A binder for this site has to satisfy three demands at once. There is a greasy stretch rich in proline, leucine and alanine, with aromatic rings nearby. Acidic side chains lie on one side and basic ones on another, so a charge that helps in one place may hurt a short distance away. How should a nanobody distribute grease, charge and hydrogen bonds over such a surface?

The target is the putative HNH nuclease YajD from Oenococcus sicerae, possibly only one domain of it. Every structure and every verdict on binding here is computed from modelled complexes of the two proteins; nothing is measured. Residues are counted sequentially along each chain.

Target sequence: MLNTQTDSRELHMCYEQGCHRLVPKGTDYCSLHAELHPQRQRDKYVDRHYNDQRKHTARIKFYHSKEWSTLRQAVLSRDNHLCQYCLARGDITVGNIVDHIVPALYDPLLAKDEHNLVTCCRLCHQHKTDWEYTYYFLDGHKTLNADAVEINDVSLLDKLINQTNLSAQN

Starting nanobody, the first running best: QVQLQESGGGLVQAGGSLRLSCAASGTDISSYTVGWYRQAPGKERELVAGIRISGRPRYADSVKSRFTISRDNAKNTVYLQMNSLKPEDTAVYYCAAASSAEPFKRYWGQGTQVTVSS

The two are predicted to dock like this:
Amino acid sequence: MLNTQTDSRELHMCYEQGCHRLVPKGTDYCSLHAELHPQRQRDKYVDRHYNDQRKHTARIKFYHSKEWSTLRQAVLSRDNHLCQYCLARGDITVGNIVDHIVPALYDPLLAKDEHNLVTCCRLCHQHKTDWEYTYYFLDGHKTLNADAVEINDVSLLDKLINQTNLSAQN
Amino acid sequence: QVQLQESGGGLVQAGGSLRLSCAASGTDISSYTVGWYRQAPGKERELVAGIRISGRPRYADSVKSRFTISRDNAKNTVYLQMNSLKPEDTAVYYCAAASSAEPFKRYWGQGTQVTVSS
């Protein structure tokens, strides 16, 4: 069983006012405050968890496949294990994640296309994922944004997902 | 089960036109991104045209302006209009469907032969 870094990346603060403890997405309250809130919320989250778990399981099956392993290794080797988003701005950063330039959920025909795959580091992957949810999707990621034009320029993407413009007047 | 059936292939002279159809059954094709691929003997299968669930198309550079992909969701069918055909377009053409729920899985048709004579 593979426990990915994704679980630690999907944290939010406990919903109890004034609590700063972190809890996983899908859990409302930390262990300290969970007893103050009724089971009815848990039943709702169990149903959501089941649906999310089915999608997660299908994704895990593919990511553990020989087909993906072969494709992943080819992309990592092609990119010399360097984050291509960081490299676009001149930074040398090791990457161990293979990212879909155009998200697989947005255009599944590109999901296995090595030209739609690049090596990236964890930080760039997180920033890109956050950016994708606002650019390619609507309604909490349930609806594709039909007006979105695919962006497949790595240098432009680096600017869109990572740029904090402290020096420019433009 | 998603089932795809291609039709409309055949023999045509250079400069001619063909319209390929990809009829789906077992599902509503409006929930799928659909692509047309082709494979010539001794070559790798390549994506020629795709149409997303939004209706937005994409084309390989080699066929841009000559080919048009479209979908008719009421007939559960995706089309590839191929104009100004060249001998280099000779291949077996396959349609494939993919969904965001299973983005790494493809449902393939059986293929239809297109032969363009010089």

On the target, Pro108, Leu109, Leu110 and Ala111 form the greasy stretch, with Phe62 and Tyr63 nearby. Asp107 and Glu150 supply negative charge; Lys55, Arg59 and Lys112 supply positive charge. In the starting model, the binder's CDR2 residues Arg52 and Arg58 form salt bridges with the acids, while Phe104 in CDR3 packs among Phe62, Tyr63 and their neighbours.

### R56V/A98Y

What happens when CDR2 loses an arginine and CDR3 gains an aromatic ring, in one design?

Result: the pair is predicted to be damaging, a plain loss, and the running best stays. Arg56 had hydrogen-bonded to the backbone of target Ala146 and Asp147, and Ala98 had packed on Pro108. The variant's model settles on no dependable placement, so the new contacts cannot be read. Valine cannot replace arginine's hydrogen bonds, which may contribute, but the two substitutions are not separated.

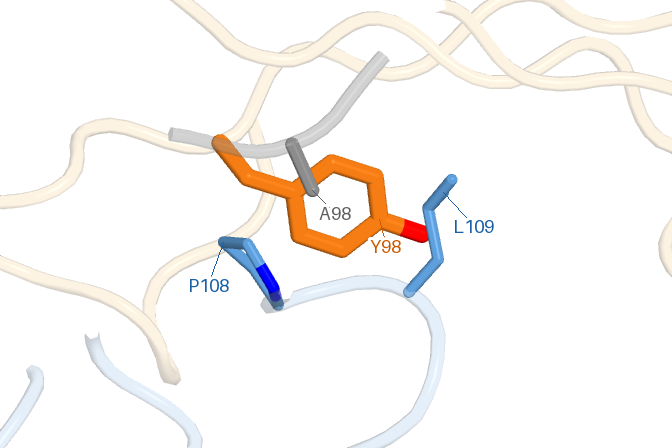
Close-up of A98Y with target residues Pro108 and Leu109; the old side chain is gray, the new one orange and the target's residues blue. Throughout, dashed lines are the polar contacts of just the one model drawn; only those that persist from model to model count as bonds in the text.

### V34W/R106I

Can a larger ring in CDR1 and a greasy side chain late in CDR3 serve this surface?

Result: predicted affinity is about level, so the running best is kept. Residue 34 only grazes target Leu109, as valine or as tryptophan. At 106, arginine's hydrogen bond to the backbone of Pro108 gives way to isoleucine packing on Leu109. One polar contact is exchanged for one greasy contact, which perhaps explains the balance.

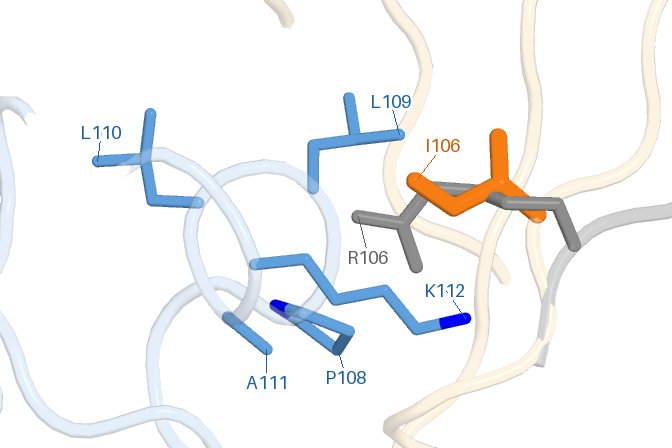
Close-up of R106I with target residues Pro108, Leu109, Leu110, Ala111 and Lys112.

### R52K/R106Q

Suppose CDR2 keeps its positive charge but changes its carrier, while position 106 becomes neutral and polar. Does the binder profit?

Result: a predicted gain, and this design becomes the running best. Arg52 had a salt bridge with Glu150 alone; Lys52 reaches both Asp107 and Glu150, and also touches Tyr106. Gln106 hydrogen-bonds to the backbone of Pro108 and Leu109 and packs on Lys112. An uncharged side chain probably suits the neighbourhood of that lysine better than arginine, though the pair shares the credit.

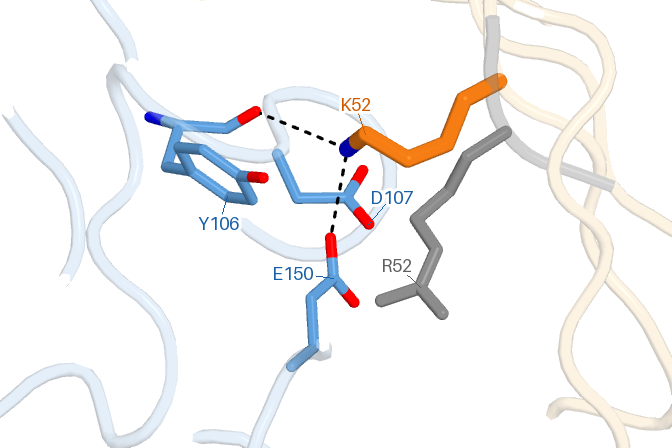
Close-up of R52K with target residues Tyr106, Asp107 and Glu150.

### R58K

Now the other CDR2 arginine becomes lysine, with nothing else altered. Is one positive charge as good as another?

Result: the modelled interface improves plainly, and R58K joins the running best. Both side chains form salt bridges with Asp107 and Glu150. Lysine also packs on Glu150, where arginine had packed on Leu110. Since the charge is unchanged, the gain probably lies in how the side chain fits, and here a single substitution earns it.

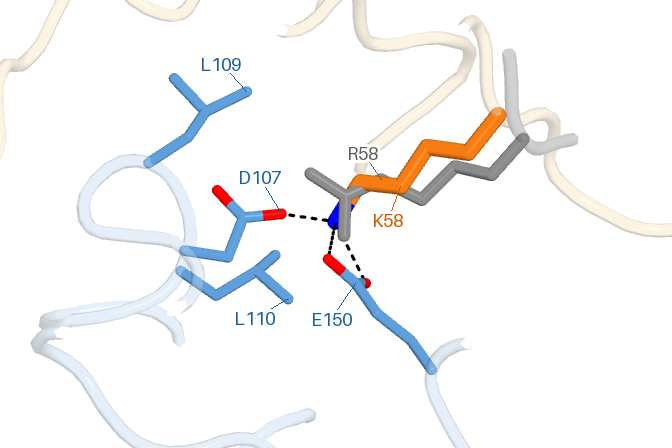
Close-up of R58K with target residues Asp107, Leu109, Leu110 and Glu150.

### K52A/K58T

What if both CDR2 lysines are replaced by small, uncharged residues?

Result: a large predicted loss; the running best stands. Each lysine had bridged Asp107 and Glu150, and neither replacement keeps a steady contact with the target. Ser100 also loses its hydrogen bond to the backbone of Leu105. Leaving two target acids without positive partners is the likely cause, though the design cannot say which lysine matters more.

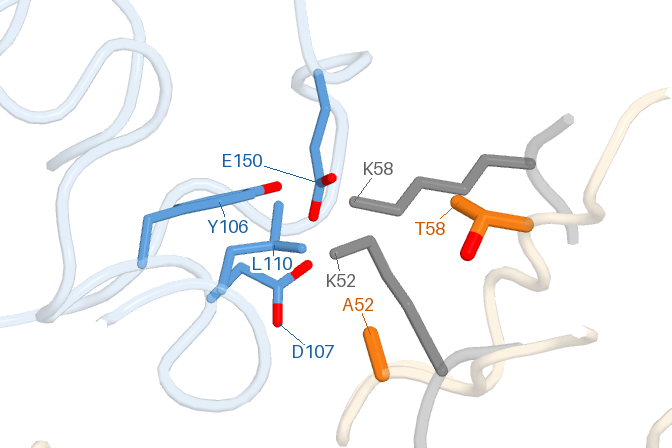
Close-up of K52A and K58T with target residues Tyr106, Asp107, Leu110 and Glu150.

### V34L/S100N

Can two modest enlargements, one in CDR1 and one in CDR3, find more to hold?

Result: predicted affinity is plainly higher, and both substitutions are carried forward. Residue 34 still only brushes Leu109. Asn100 keeps serine's hydrogen bond to the backbone of Leu105 and adds packing on that leucine, while the binder's Pro103 gains contacts with Lys55, Ala58 and Arg59. Asparagine is larger than serine yet still polar, which may help, but the gain belongs to the pair.

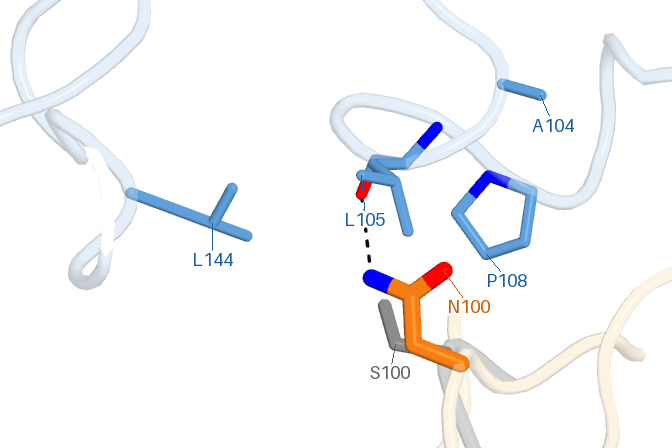
Close-up of S100N with target residues Ala104, Leu105, Pro108 and Leu144.

### Q106E

Position 106 sits against target Lys112. Would a negative charge there do better than a neutral amide?

Result: the substitution is predicted to be tolerated, with no real change, and the running best keeps Gln106. Glu106 gains a salt bridge with Lys112 but loses glutamine's hydrogen bonds to the backbone of Pro108 and Leu109, and it comes near the like-charged Glu67 of the target. These effects plausibly cancel.

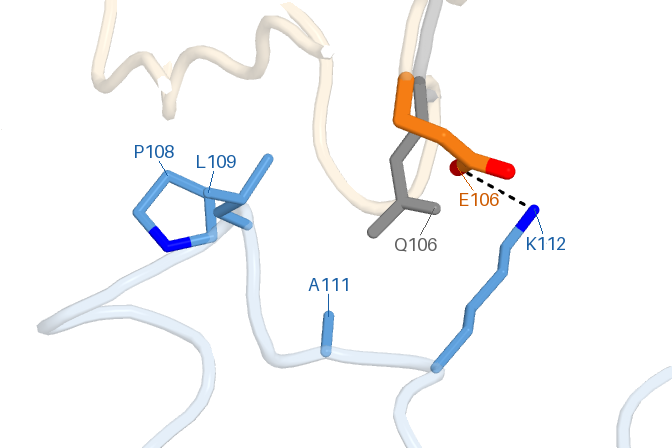
Close-up of Q106E with target residues Pro108, Leu109, Ala111 and Lys112.

### S99T

What does one extra methyl group do in CDR3, close to target Pro108?

Result: it is predicted to be harmless, neither gain nor loss, so Ser99 stays. Serine and threonine alike make only glancing contact with Pro108. Elsewhere Glu44 gains a hydrogen bond to His115 while Pro103 loses its packing on Arg59. So small a change at so light a contact gives little reason to expect more.

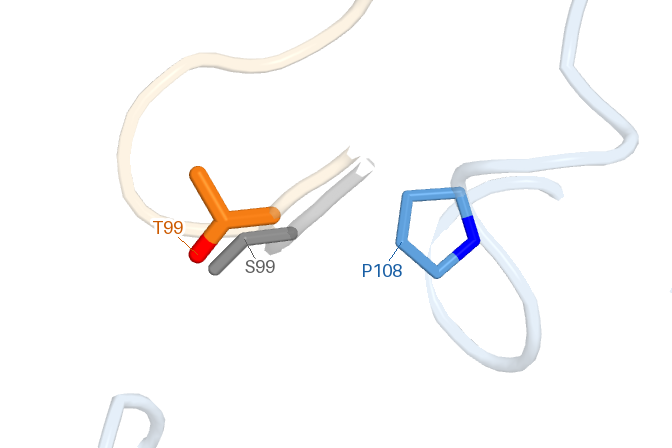
Close-up of S99T with target residue Pro108.

### F104W

Phe104 lies among the target's rings and aliphatic side chains. Does a larger aromatic fill the space better?

Result: a plain predicted loss, and the running best keeps phenylalanine. Phe104 packs on Arg59, Phe62, Tyr63, Ala104 and Ala111 of the target. Trp104 keeps Arg59 and Phe62 and adds Ala58, but gives up the other three. The backbone hydrogen bond to Lys112 survives, so the trouble probably lies with the bulkier side chain.

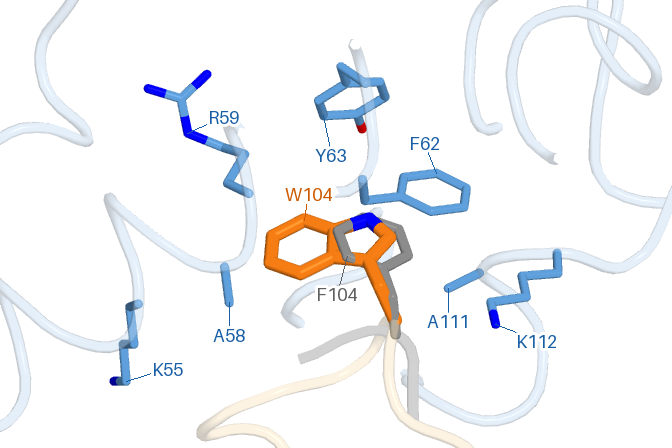
Close-up of F104W with target residues Lys55, Ala58, Arg59, Phe62, Tyr63, Ala111 and Lys112.

### L34F/F104W

Could a second new ring, in CDR1, make room for the same tryptophan?

Result: the pair is predicted to be damaging, with a large loss, and is set aside. Trp104 now holds Tyr63 and Lys112 as well, yet Tyr37 loses its packing on Leu109 and its hydrogen bond to Asp113. F104W alone costs less against this same running best, so L34F appears to add harm. Its own contact with Leu109 stays slight and does not show why.

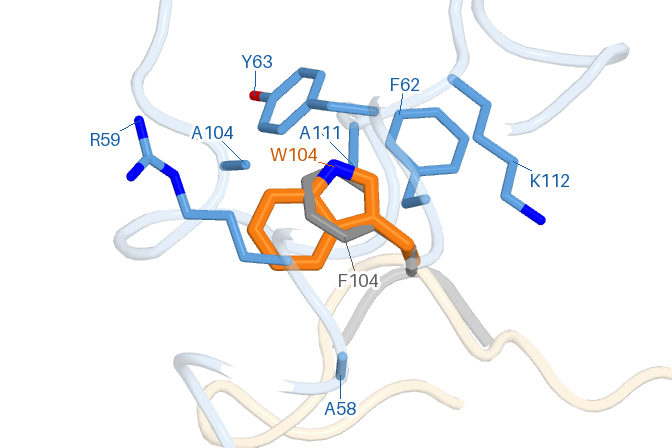
Close-up of F104W, from the design that also carries L34F, with target residues Ala58, Arg59, Phe62, Tyr63, Ala104, Ala111 and Lys112.

### K52R/Q106Y

What if arginine returns to position 52 while position 106 takes an aromatic ring?

Result: the modelled interface deteriorates badly, and the running best remains. Arg52 keeps the salt bridge with Glu150 but loses the one with Asp107 and the packing on Tyr106. Tyr106 of the binder still hydrogen-bonds to the backbone of Pro108 and packs on Leu109 and Lys112. The whole pose shifts, and Tyr37 and Arg56 each lose a hydrogen bond. Weaker pairing with the acids may contribute, but the blame cannot be divided.

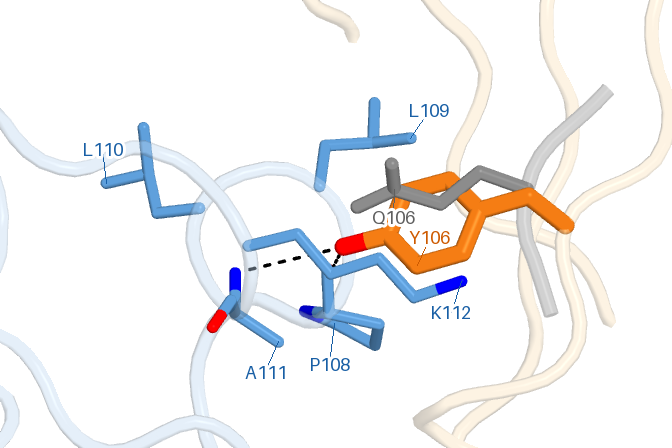
Close-up of Q106Y with target residues Pro108, Leu109, Leu110, Ala111 and Lys112.

### F104L

If tryptophan tests a larger side chain at 104, what does a smaller, non-aromatic one do?

Result: it is predicted to be harmful, a plain loss, so Phe104 stays. Leucine keeps Arg59, Phe62 and the backbone hydrogen bond to Lys112, but loses the packing on Tyr63, Ala104 and Ala111. Leucine is greasy too, so grease alone seems insufficient; the size and flat ring of phenylalanine probably matter.

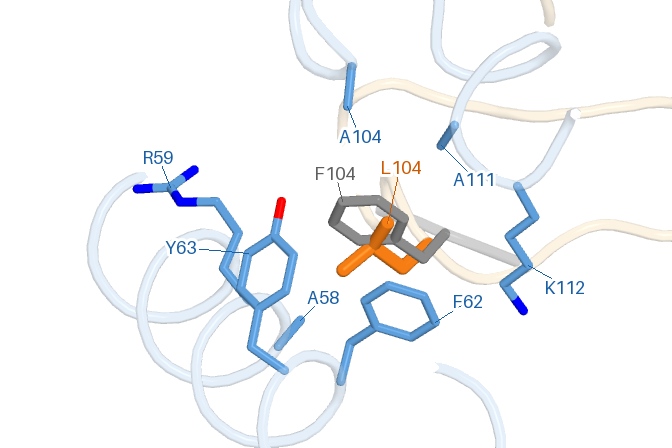
Close-up of F104L with target residues Ala58, Arg59, Phe62, Tyr63, Ala104, Ala111 and Lys112.

### G35F/Q106M

Can the binder accept a large ring in place of a CDR1 glycine, together with a greasy, flexible side chain at 106?

Result: a large predicted loss, and neither substitution is kept. No trustworthy placement emerges, so there are no new contacts to interpret. Gly35 had barely met Leu109, while Gln106 had hydrogen-bonded to the backbone of Pro108 and Leu109. Methionine's side chain is poorly suited to replace those bonds, but the glycine change may matter as much or more.

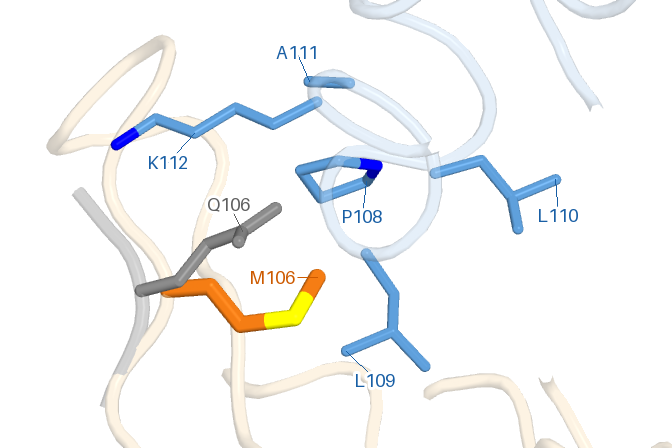
Close-up of Q106M, with the variant laid onto the earlier design's pose, and target residues Pro108, Leu109, Leu110, Ala111 and Lys112.

### K52I/A101Y

Does grease at position 52, paired with a tyrosine in CDR3, make up for a missing charge?

Result: predicted affinity is far lower, and the running best is unchanged. Ile52 still packs on Tyr106 but has no salt bridge to Asp107 or Glu150. Tyr101 gains packing on Asn51, Arg54 and Lys55, the pose shifts, and Tyr37 loses its contacts with Leu109 and Asp113. An uncharged side chain facing two acids is a likely part of the problem; the tyrosine's share is unknown.

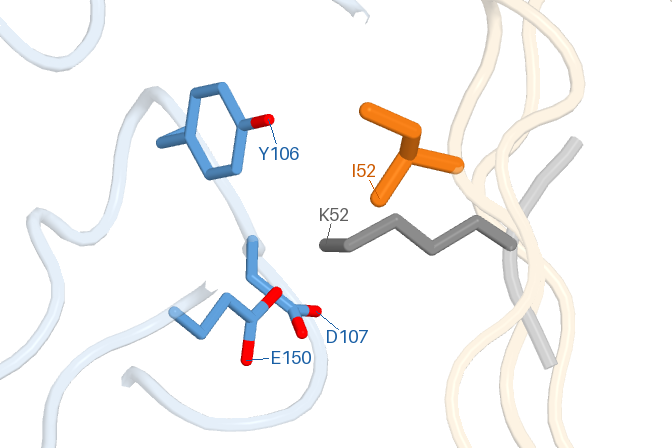
Close-up of K52I with target residues Tyr106, Asp107 and Glu150.

### S99D/N100G

What if a negative charge enters CDR3 at 99 while its neighbour gives up its side chain?

Result: the pair is predicted to be damaging, by a large margin, and is not carried forward. Asp99 touches Pro108 no more firmly than serine did. Gly100 has no side chain with which to keep asparagine's hydrogen bond to the backbone of Leu105, a probable factor. Pro103 also loses Lys55, Ala58 and Arg59, and the two substitutions remain entangled.

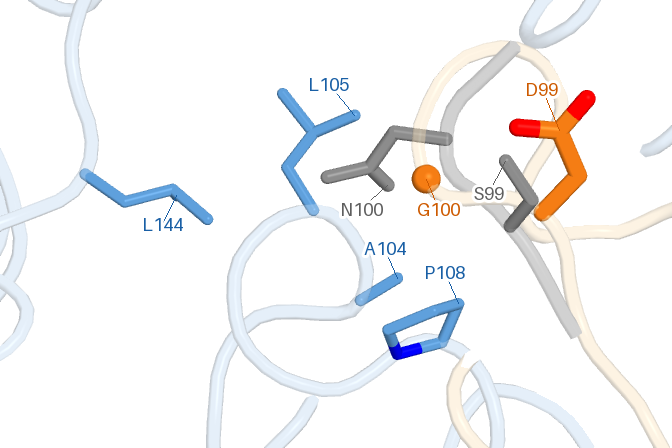
Close-up of S99D and N100G with target residues Ala104, Leu105, Pro108 and Leu144.

### S99T/A101D

Position 101 lies near target Lys55. What does a negative charge do there, alongside threonine at 99?

Result: the pair is predicted to be advantageous, a plain gain, and becomes the running best. Ala101 had scarcely met Lys55; Asp101 forms a salt bridge with it, and its backbone hydrogen-bonds to Arg59. The pose shifts, and Asn100 gains a hydrogen bond to the backbone of Tyr106. Since S99T alone changes nothing against the same running best, opposite charges at 101 are the likelier source, unless the two work only together.

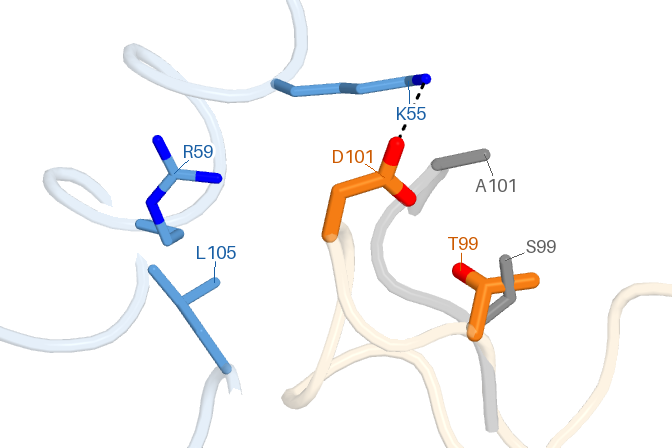
Close-up of S99T and A101D, with the old binder laid onto the new pose, and target residues Lys55, Arg59 and Leu105.

### D101Y/P103I

Would a ring at 101 and a branched aliphatic at 103 hold this region better than aspartate and proline?

Result: a plain predicted loss; the running best keeps both residues. Tyr101 packs on Asn51 but lacks the salt bridge to Lys55 and the backbone hydrogen bond to Arg59. Ile103 retains Leu105 and Pro108 while losing Arg59 and Ala104. Losing a charge partner for Lys55 probably counts, though P103I may share the cost.

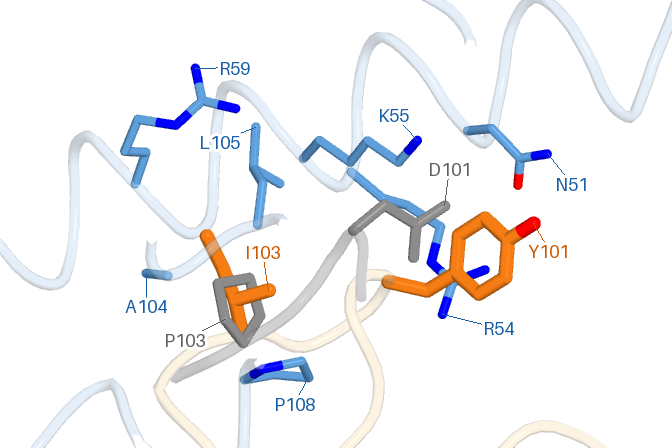
Close-up of D101Y and P103I with target residues Asn51, Arg54, Lys55, Arg59, Ala104, Leu105 and Pro108.

### G35A/F104W

With the new CDR3 in place, does tryptophan at 104 fare differently when Gly35 becomes alanine?

Result: the modelled interface deteriorates, and by a large margin, so the running best stands. Trp104 again loses Tyr63 and Ala111, now along with His100 and the packing on Lys112, despite keeping its backbone hydrogen bond to Lys112. Ala35 still barely meets Leu109. Tryptophan's bulk is again a plausible cause, but the part played by G35A cannot be isolated.

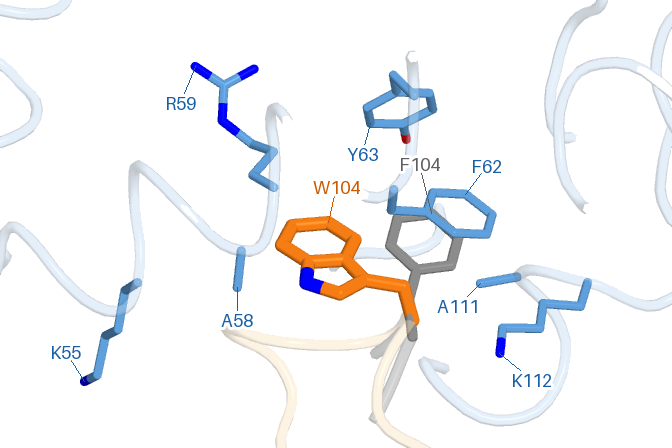
Close-up of F104W, from the design that also carries G35A, with target residues Lys55, Ala58, Arg59, Phe62, Tyr63, Ala111 and Lys112.

### What this target wants from a binder

The overall best is the design that gained S99T/A101D. It also carries V34L, R52K, R58K, S100N and R106Q, and its predicted gain over the start is large.

Final nanobody: QVQLQESGGGLVQAGGSLRLSCAASGTDISSYTLGWYRQAPGKERELVAGIKISGRPKYADSVKSRFTISRDNAKNTVYLQMNSLKPEDTAVYYCAAATNDEPFKQYWGQGTQVTVSS

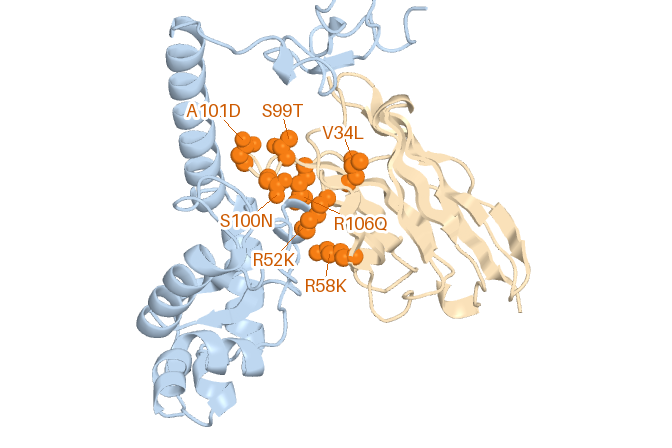
The whole final complex, with the target in pale blue, the binder in pale orange and the side chains that differ from the start as orange spheres.

The predictions favor lysine at 52 and 58, facing Asp107 and Glu150. The case is cleanest at 58, where R58K is tried alone; at 52 every substitution comes with a partner. Removing positive charge here accompanies large losses.

Position 104 calls for phenylalanine, set among Arg59, Phe62, Tyr63 and Ala111. Tryptophan and leucine each do worse alone, so neither more bulk nor plain grease is a safe replacement.

Along the rest of CDR3, a negative charge at 101 suits Lys55, and asparagine at 100 suits the backbone of Leu105 and Tyr106, though both rest on paired substitutions. Proline at 103 is best left alone until it is tested separately. Position 106 is more forgiving: glutamine is a sound choice and glutamate is level with it, while tyrosine and methionine appear only in designs that lose heavily.

Arg56 hydrogen-bonds to the backbone of Ala146, Asp147 and Ala148 in the final model, a reason to keep it, though its one replacement is not isolated. Near Leu109, extra bulk at 34 or 35 brings no demonstrated benefit beyond the leucine at 34, which itself arrives with S100N. The broad advice is to match charge with opposite charge, keep the phenylalanine, and change one position at a time wherever a pair leaves the cause in doubt.